# Fitting a minibinder to an AraC effector-binding domain

How does a small protein hold on to a surface that mixes oily side chains, tyrosine rings and charged groups? Covering nonpolar surface is generally favorable, but any polar group covered along with it loses its water and needs another partner. That is the problem posed by this site on an AraC effector-binding domain-containing protein.

Target sequence: MFTKCEIKDKPAQPIMSIRMRTAVQELPNVLGKAFGDVAMAIGQQGQQPGGPPFVAYYNMDMQDLDIEVGFPVAKKLQAKGDVKPGEIPAGKVATTVYTGPYGDGMKEAYEALSKLVEEKGLAPTGVVYEIYFNSPMDTPPEKLQTQIVFPLKG

The starting binder, an 89-residue helical miniprotein: SLSRAFSEPDREVFRLMDYYMERLDALLRELREARRKGSSRAAELKAEIERVAQEAIEKVVENADGISERAKMYVYRFMTHLYFEFGQQ

In silico complex, binder last:
């Protein structure tokens, strides 16, 4: 199940993140450390994450994925090792919130977003964000919520 | 429609991913019940989830040759969601 797909203007969002290259099969193994390192860097500066964790995908090369892993923050922080301050850019996005586990329902949400962008005559940048609203540690798969964001040109 | 947008190799990978998600979901439900009951089976179930998740990674990558560019993004999402749904247990 997913919310009605929308086109919105979003403000810039300060983040702390790690930008990395990885093979697709390594994704399950690298994400935990990456999120932990970002959270630690935020905490070492006396702050807390300003919202849920995210992953951004910048390319389609399964052997050399270009990803960004991080958390929003309320204000720009200092770099700490591989963890860097950055920003999710302001701009127009196509977005929906999917509720459920990974599967056909999520694929349908992605396809619905793509269809909306095409019908509106808009062009995606090619970057995709996933934002994870709740933790699978205490949330059953059927209640997991993931926001999907397609940044748009113009 | 979705079926017209995807090739047979794409659909084969999607079926494989769906199979593993269903299998892992069932094991996770057993694990959570075992933990609630204080059953000694919880350690065995956690190890089985880890083994099946690794198998899923290997099988999906093995079957990803020749899939469309559009289908590749669902493989990336599958790998991320293996972590979020099962890798933190």

All structures here, and every gain or loss in binding, come from computation and have not been checked by experiment. Each design makes replacements in the baseline, the best binder so far, and is compared with it.

## Aromatic contacts and the third helix

In the binder's first helix, Phe14 rests against target Lys107, while Asp18 forms a salt bridge with that lysine and lies near the like charge of target Asp104. What does Phe14Ile/Asp18Asn do?

Result: Predicted binding is greatly reduced, and the complex cannot be modelled reliably. Losing the ring and the salt bridge may outweigh any relief from repulsion.

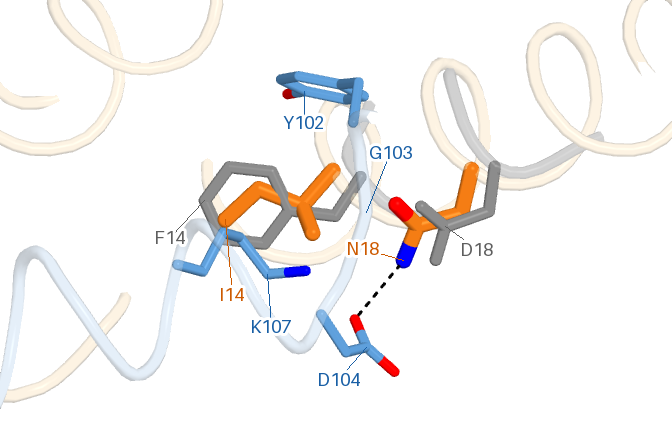
Phe14Ile/Asp18Asn near target Asp104 and Lys107, with old side chains in gray, new ones in orange and target residues in blue. The close-ups each come from a single predicted structure, whose polar contacts are dashed; a bond that most other predictions lack is treated as absent in the text.

In the third helix, binder Leu82 touches target Pro28, and binder Phe84 meets target Phe35, Tyr132 and Pro136. How does Leu82Tyr/Phe84Leu fare?

Result: The pair is predicted to weaken binding severely, leaving no dependable placement. Leucine may be a poor partner for the target's rings, or tyrosine may crowd position 82.

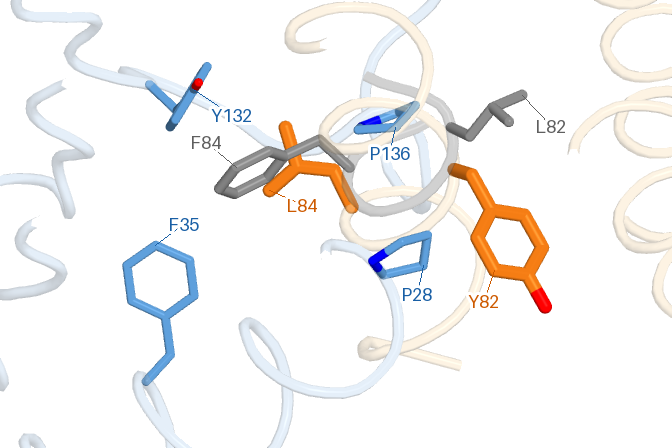
Leu82Tyr/Phe84Leu with target Pro28, Phe35, Tyr132 and Pro136.

Binder Leu2, in the amino-terminal loop, has no lasting target contact, while Met73 in the third helix lies against target Tyr110. What follows from Leu2Gln/Met73Gln?

Result: Predicted binding is greatly improved, and this design becomes the baseline. Gln2 stays free of the target, and Gln73 only grazes target Met60 and Tyr110. Binder Phe6 and Leu82 lose packing, and Tyr74 loses its hydrogen bond to the backbone of target Lys107. These contacts do not explain the gain, and neither glutamine can be credited alone.

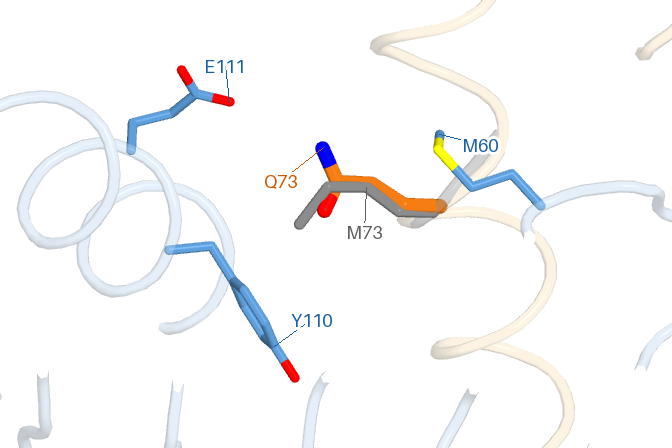
Met73Gln with target Met60, Tyr110 and Glu111.

Binder Arg77 lies among target Tyr57, Tyr102 and Tyr110, hydrogen bonding to the last. Binder Glu85 touches target Pro101 and Leu144 and bonds to the Tyr102 backbone. What happens with Arg77Glu/Glu85Asp?

Result: This design is expected to reduce affinity sharply. Glu77 keeps the bond to Tyr110 but brings negative charge close to target Glu130. The shorter Asp85 loses the backbone bond and only brushes target Pro136 and Leu144. Repulsion and lost reach are both plausible costs.

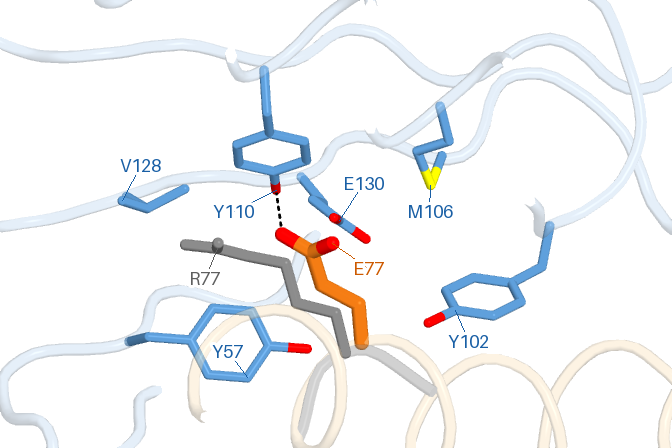
Arg77Glu with target Tyr57, Tyr102, Tyr110 and Glu130.

Binder Phe78 sits against target Tyr102, and Leu82 now just skims target Pro28. Where does Phe78Met/Leu82Phe lead?

Result: A large drop in binding is predicted. The binder shifts, with Met78 moving to target Gly103 and Phe82 finding no steady partner. Binder Gln54 gains a hydrogen bond to target Gln25, but Phe14, Met21 and Arg32 lose their contacts. The ring at 78 may help set how the binder sits.

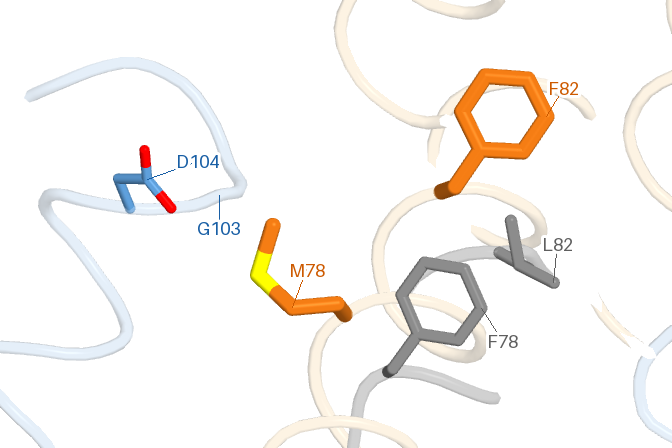
Phe78Met/Leu82Phe near target Gly103 and Asp104, with the old binder laid onto the new pose.

## The flanking helices and the target's loops

Arg32, in the binder's first helix, hydrogen bonds to the backbone of target Pro136. Val61, in the second, touches target Gln25. What is the effect of Arg32Val/Val61Phe?

Result: Predicted binding is much reduced, and the binder's position becomes uncertain. Valine's side chain cannot make that hydrogen bond, and phenylalanine may be too large for the space at 61.

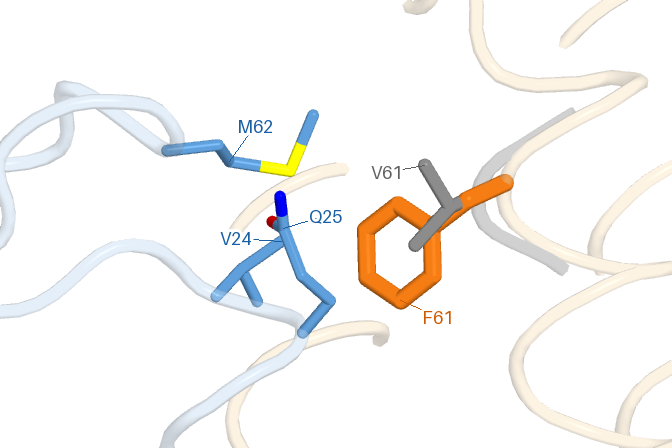
Val61Phe near target Val24, Gln25 and Met62, with the variant laid onto the earlier design's pose.

Binder Ser3 has no regular partner on the target, whereas Arg77 sits among the target's tyrosines. What about Ser3Tyr/Arg77Tyr?

Result: These replacements are predicted to weaken binding greatly, and no trustworthy complex emerges. A rigid, neutral ring at 77 probably suits the neighborhood of target Glu130 less well than a flexible, positive chain, though Tyr3 may also contribute.

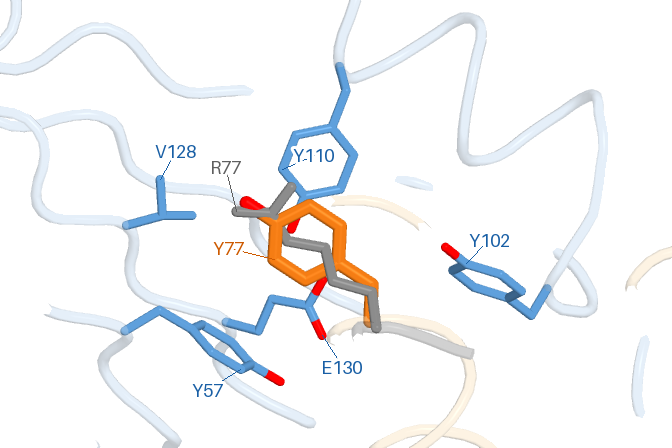
Arg77Tyr with target Tyr57, Tyr102, Tyr110 and Glu130.

Binder Leu28, in the first helix, lightly touches target Pro141, and Gln88, in the terminal loop, rests on target Met137. How does Leu28Phe/Gln88Asn compare?

Result: Predicted binding is reduced. Phe28 reaches target Pro136 and binder Leu82 regains target Pro28, but Asn88 hardly meets Met137. The shorter amide may give up more than the new packing supplies.

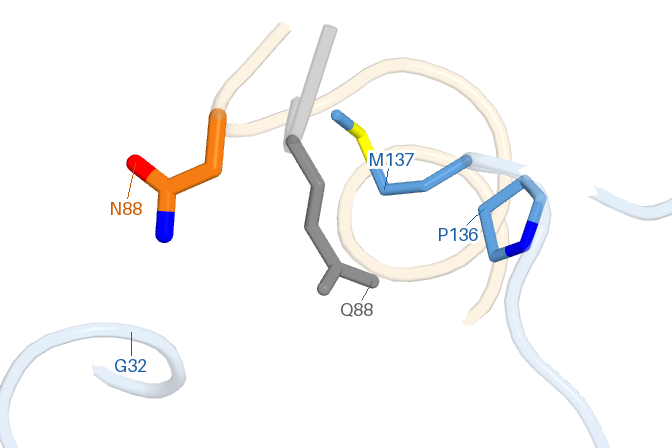
Gln88Asn with target Gly32, Pro136 and Met137.

In the baseline, binder Phe14 contacts target Lys107 and binder Phe84 contacts target Tyr132. What comes of Phe14Leu/Phe84Met?

Result: Affinity is expected to fall steeply. Leu14 still touches Lys107, and Met84 meets both target Phe35 and Tyr132, although binder Glu85 loses target Pro101. So little is lost that the contacts hardly account for the drop. One or both positions may need a flat ring, which would also fit the earlier Ile14 and Leu84 designs.

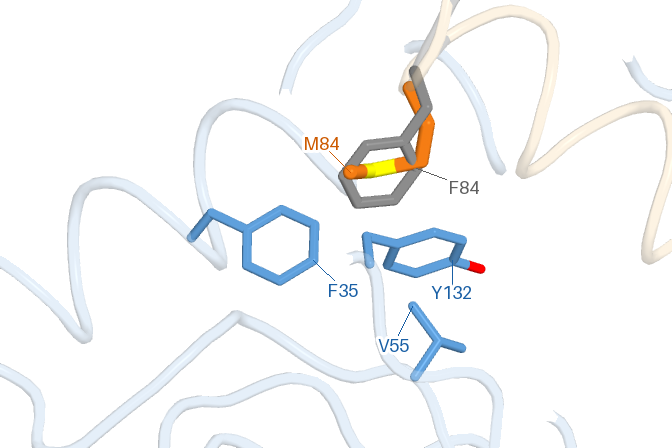
Phe84Met with target Phe35, Val55 and Tyr132.

Binder Ile57, in the second helix, lies against target Gln25 and Pro28. Binder Tyr74 covers target Lys107 and Tyr110, bonds to target Glu111, and makes a backbone hydrogen bond with target Tyr102. What does Ile57Tyr/Tyr74Arg bring?

Result: Predicted binding is far weaker, with no convincing arrangement of the chains. Arginine at 74 removes the ring and may put positive charge beside Lys107, while the larger side chain at 57 may crowd the target's helix.

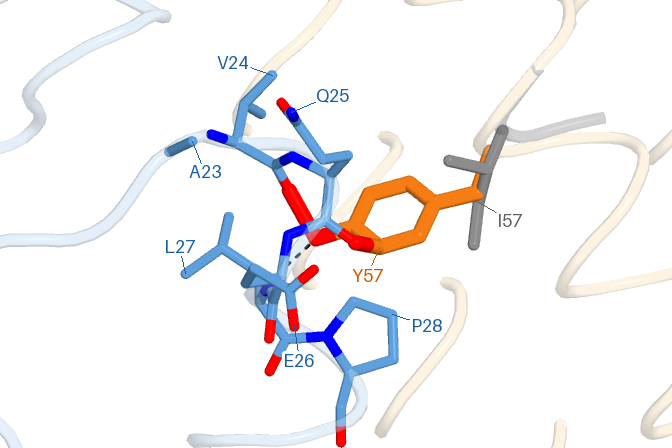
Binder Ile57Tyr with target Val24, Gln25 and Pro28.

## Around target Tyr57, Tyr102 and Tyr110

Binder Met21, in the first helix, touches target Tyr102. Binder Thr80 contacts target Leu31 and hydrogen bonds to target Tyr57. What is the outcome of Met21Ile/Thr80Trp?

Result: The pair is expected to reduce affinity heavily, and the modelled placement is unreliable. Tryptophan lacks threonine's hydroxyl and probably overfills its space, and branched isoleucine may not reach Tyr102 as methionine does.

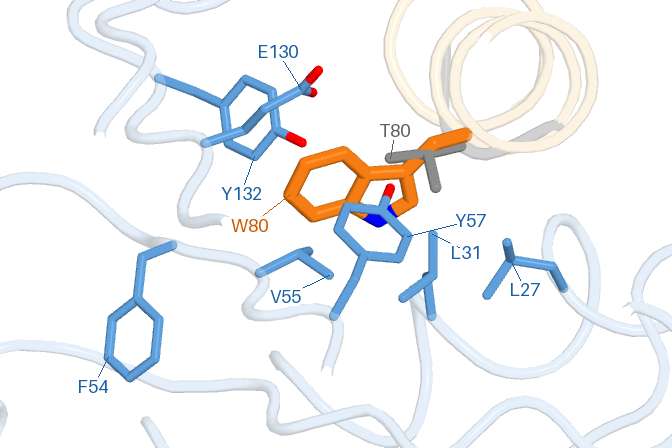
Thr80Trp near target Leu31, Tyr57 and Tyr132, with the variant laid onto the earlier design's pose.

Binder Tyr74 and Arg77 both lie against target Tyr110, about a helical turn apart. How does Tyr74Ser/Arg77Glu turn out?

Result: Predicted binding is drastically reduced, and no clear binding mode remains. Serine likely leaves uncovered the surface that the ring occupied, while glutamate would again lie near target Glu130.

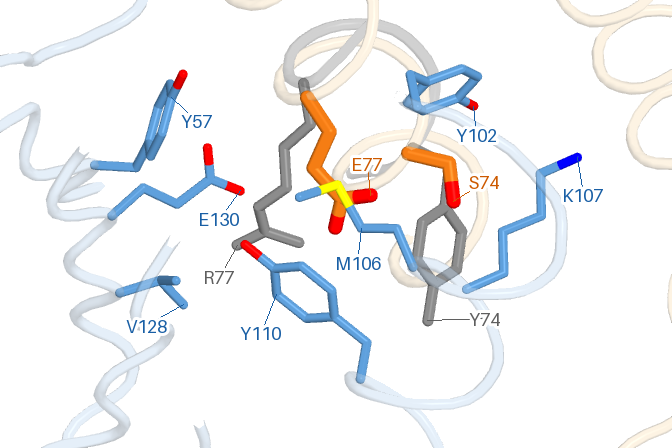
Tyr74Ser/Arg77Glu with target Tyr102, Lys107, Tyr110 and Glu130.

Binder Arg77 and Phe78 share target Tyr102, and the arginine also reaches target Tyr57 and Tyr110. What should we expect of Arg77Gln/Phe78Leu?

Result: The design is predicted to weaken binding by a wide margin. Gln77 keeps its packing and hydrogen bond with Tyr110 but leaves the other tyrosines, and Leu78 still touches Tyr102. The bond to Tyr110 seems insufficient, and the missing charge or the missing ring may be responsible.

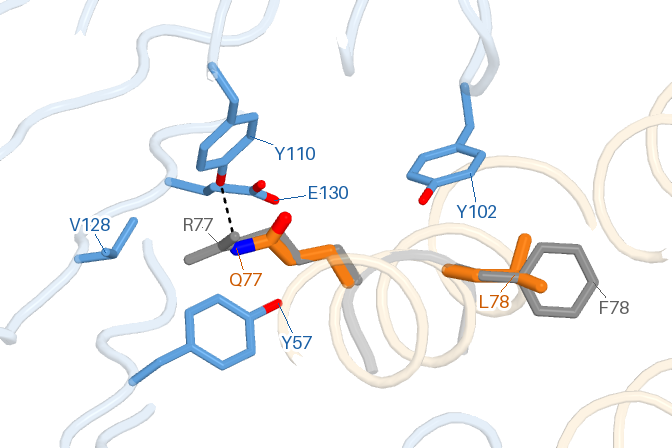
Arg77Gln/Phe78Leu with target Tyr57, Tyr102, Tyr110 and Glu130.

Binder Asp25, in the first helix, is in marginal contact with target Pro141, while Thr80 meets target Leu31 and Tyr57. What does Asp25Arg/Thr80Ser change?

Result: Predicted binding is strongly reduced. Arg25 gains a hydrogen bond to the backbone of target Tyr102. Ser80 keeps the bond to Tyr57 but loses Leu31, and binder Val61 parts from target Gln25. Threonine's methyl group may fill a space that serine leaves empty, although the charge reversal at 25 could matter too.

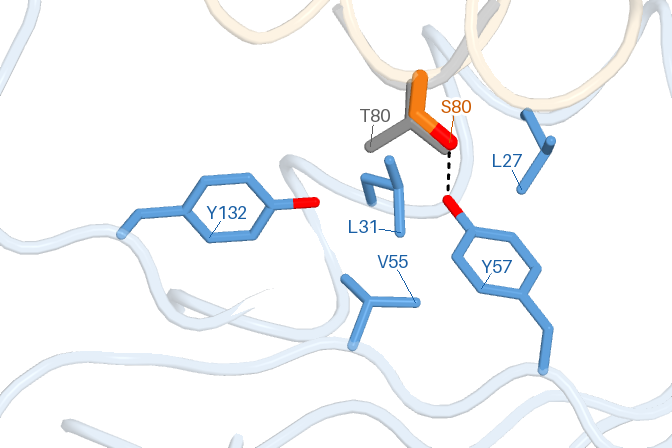
Thr80Ser with target Leu27, Leu31 and Tyr57.

Binder Tyr76 nestles among target Val24, Tyr57, Met60 and Leu65, next to Arg77 and its tyrosine partners. What happens with Tyr76Ile/Arg77Lys?

Result: This pair is predicted to strengthen binding, and it joins both glutamines in the new baseline. Ile76 keeps the old partners and adds target Met62. Lys77 lies against target Tyr57 and Tyr110, without arginine's hydrogen bond or its contact with Tyr102. Elsewhere, binder Arg4 gains a salt bridge to target Glu118, and Tyr74 packs against target Glu111. Isoleucine may fit the largely oily patch better while lysine preserves the charge near target Glu130, but their effects are not separated.

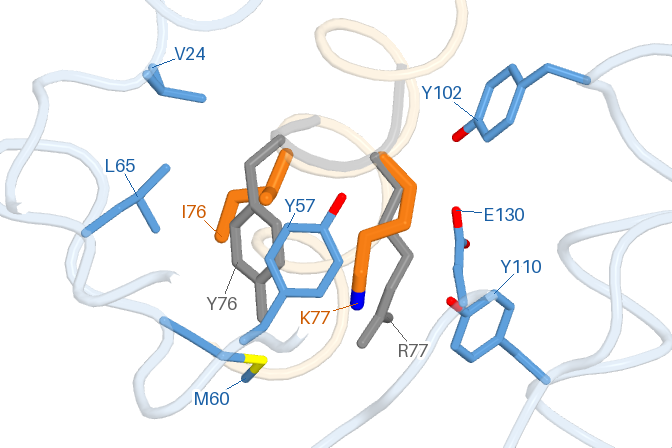
Tyr76Ile/Arg77Lys with target Val24, Tyr57, Met60, Leu65, Tyr110 and Glu130.

## The charged rim

Binder Arg4 now pairs with target Glu118, and Glu69, in the third helix, makes no consistent target contact. What difference does Arg4Leu/Glu69Asp make?

Result: Predicted binding is essentially unchanged, so the baseline stays. Neither new residue holds a target contact. The bridge to Glu118 disappears, as do the one between binder Asp18 and target Lys107 and the packing of binder Tyr74 against target Glu111. These bridges may be worth little because water competes for their charges.

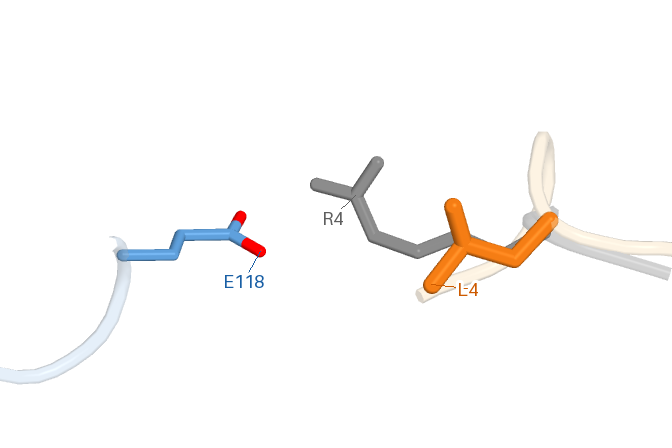
Arg4Leu with target Glu118.

## What the site asks of a binder

The best design overall carries Leu2Gln/Met73Gln/Tyr76Ile/Arg77Lys. Its complex is modelled with confidence, and its predicted binding is greatly improved over the start.

Final sequence: SQSRAFSEPDREVFRLMDYYMERLDALLRELREARRKGSSRAAELKAEIERVAQEAIEKVVENADGISERAKQYVIKFMTHLYFEFGQQ

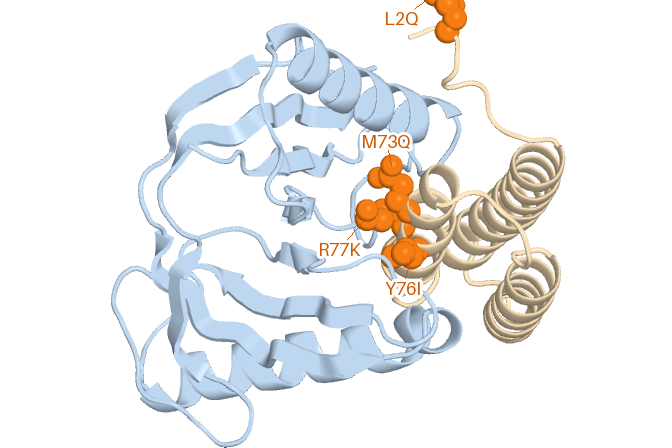
The whole final complex, with the target in pale blue, the binder in pale orange and the side chains that differ from the start as orange spheres.

Since replacements always come in pairs, preferences at single positions are inferences. The binder's third helix carries most of the interface. There the predictions favor isoleucine at 76 for the patch around target Val24, Met60 and Leu65, together with a long, positive side chain at 77 between target Tyr57 and Tyr110. They favor threonine at 80, offering a hydroxyl to target Tyr57 and a methyl to Leu31, and glutamate at 85, long enough to reach the backbone of target Tyr102. Binder Met79, His81 and Tyr83 also make extensive contact but are untested.

The predictions also favor keeping the binder's rings: Tyr74 against target Lys107 and Tyr110, Phe78 against target Tyr102, Phe84 against target Phe35 and Tyr132, and Phe14 against target Lys107. Glutamines at binder positions 2 and 73 are favored as a pair, while the salt bridge from position 4 appears dispensable.

What the predictions advise against is an acidic or neutral residue at binder position 77, a much larger or smaller one at 80, and the loss of those rings. Designs that add aromatic bulk at 57, 61 or 82 also fare poorly, so a larger side chain cannot be assumed to fit better.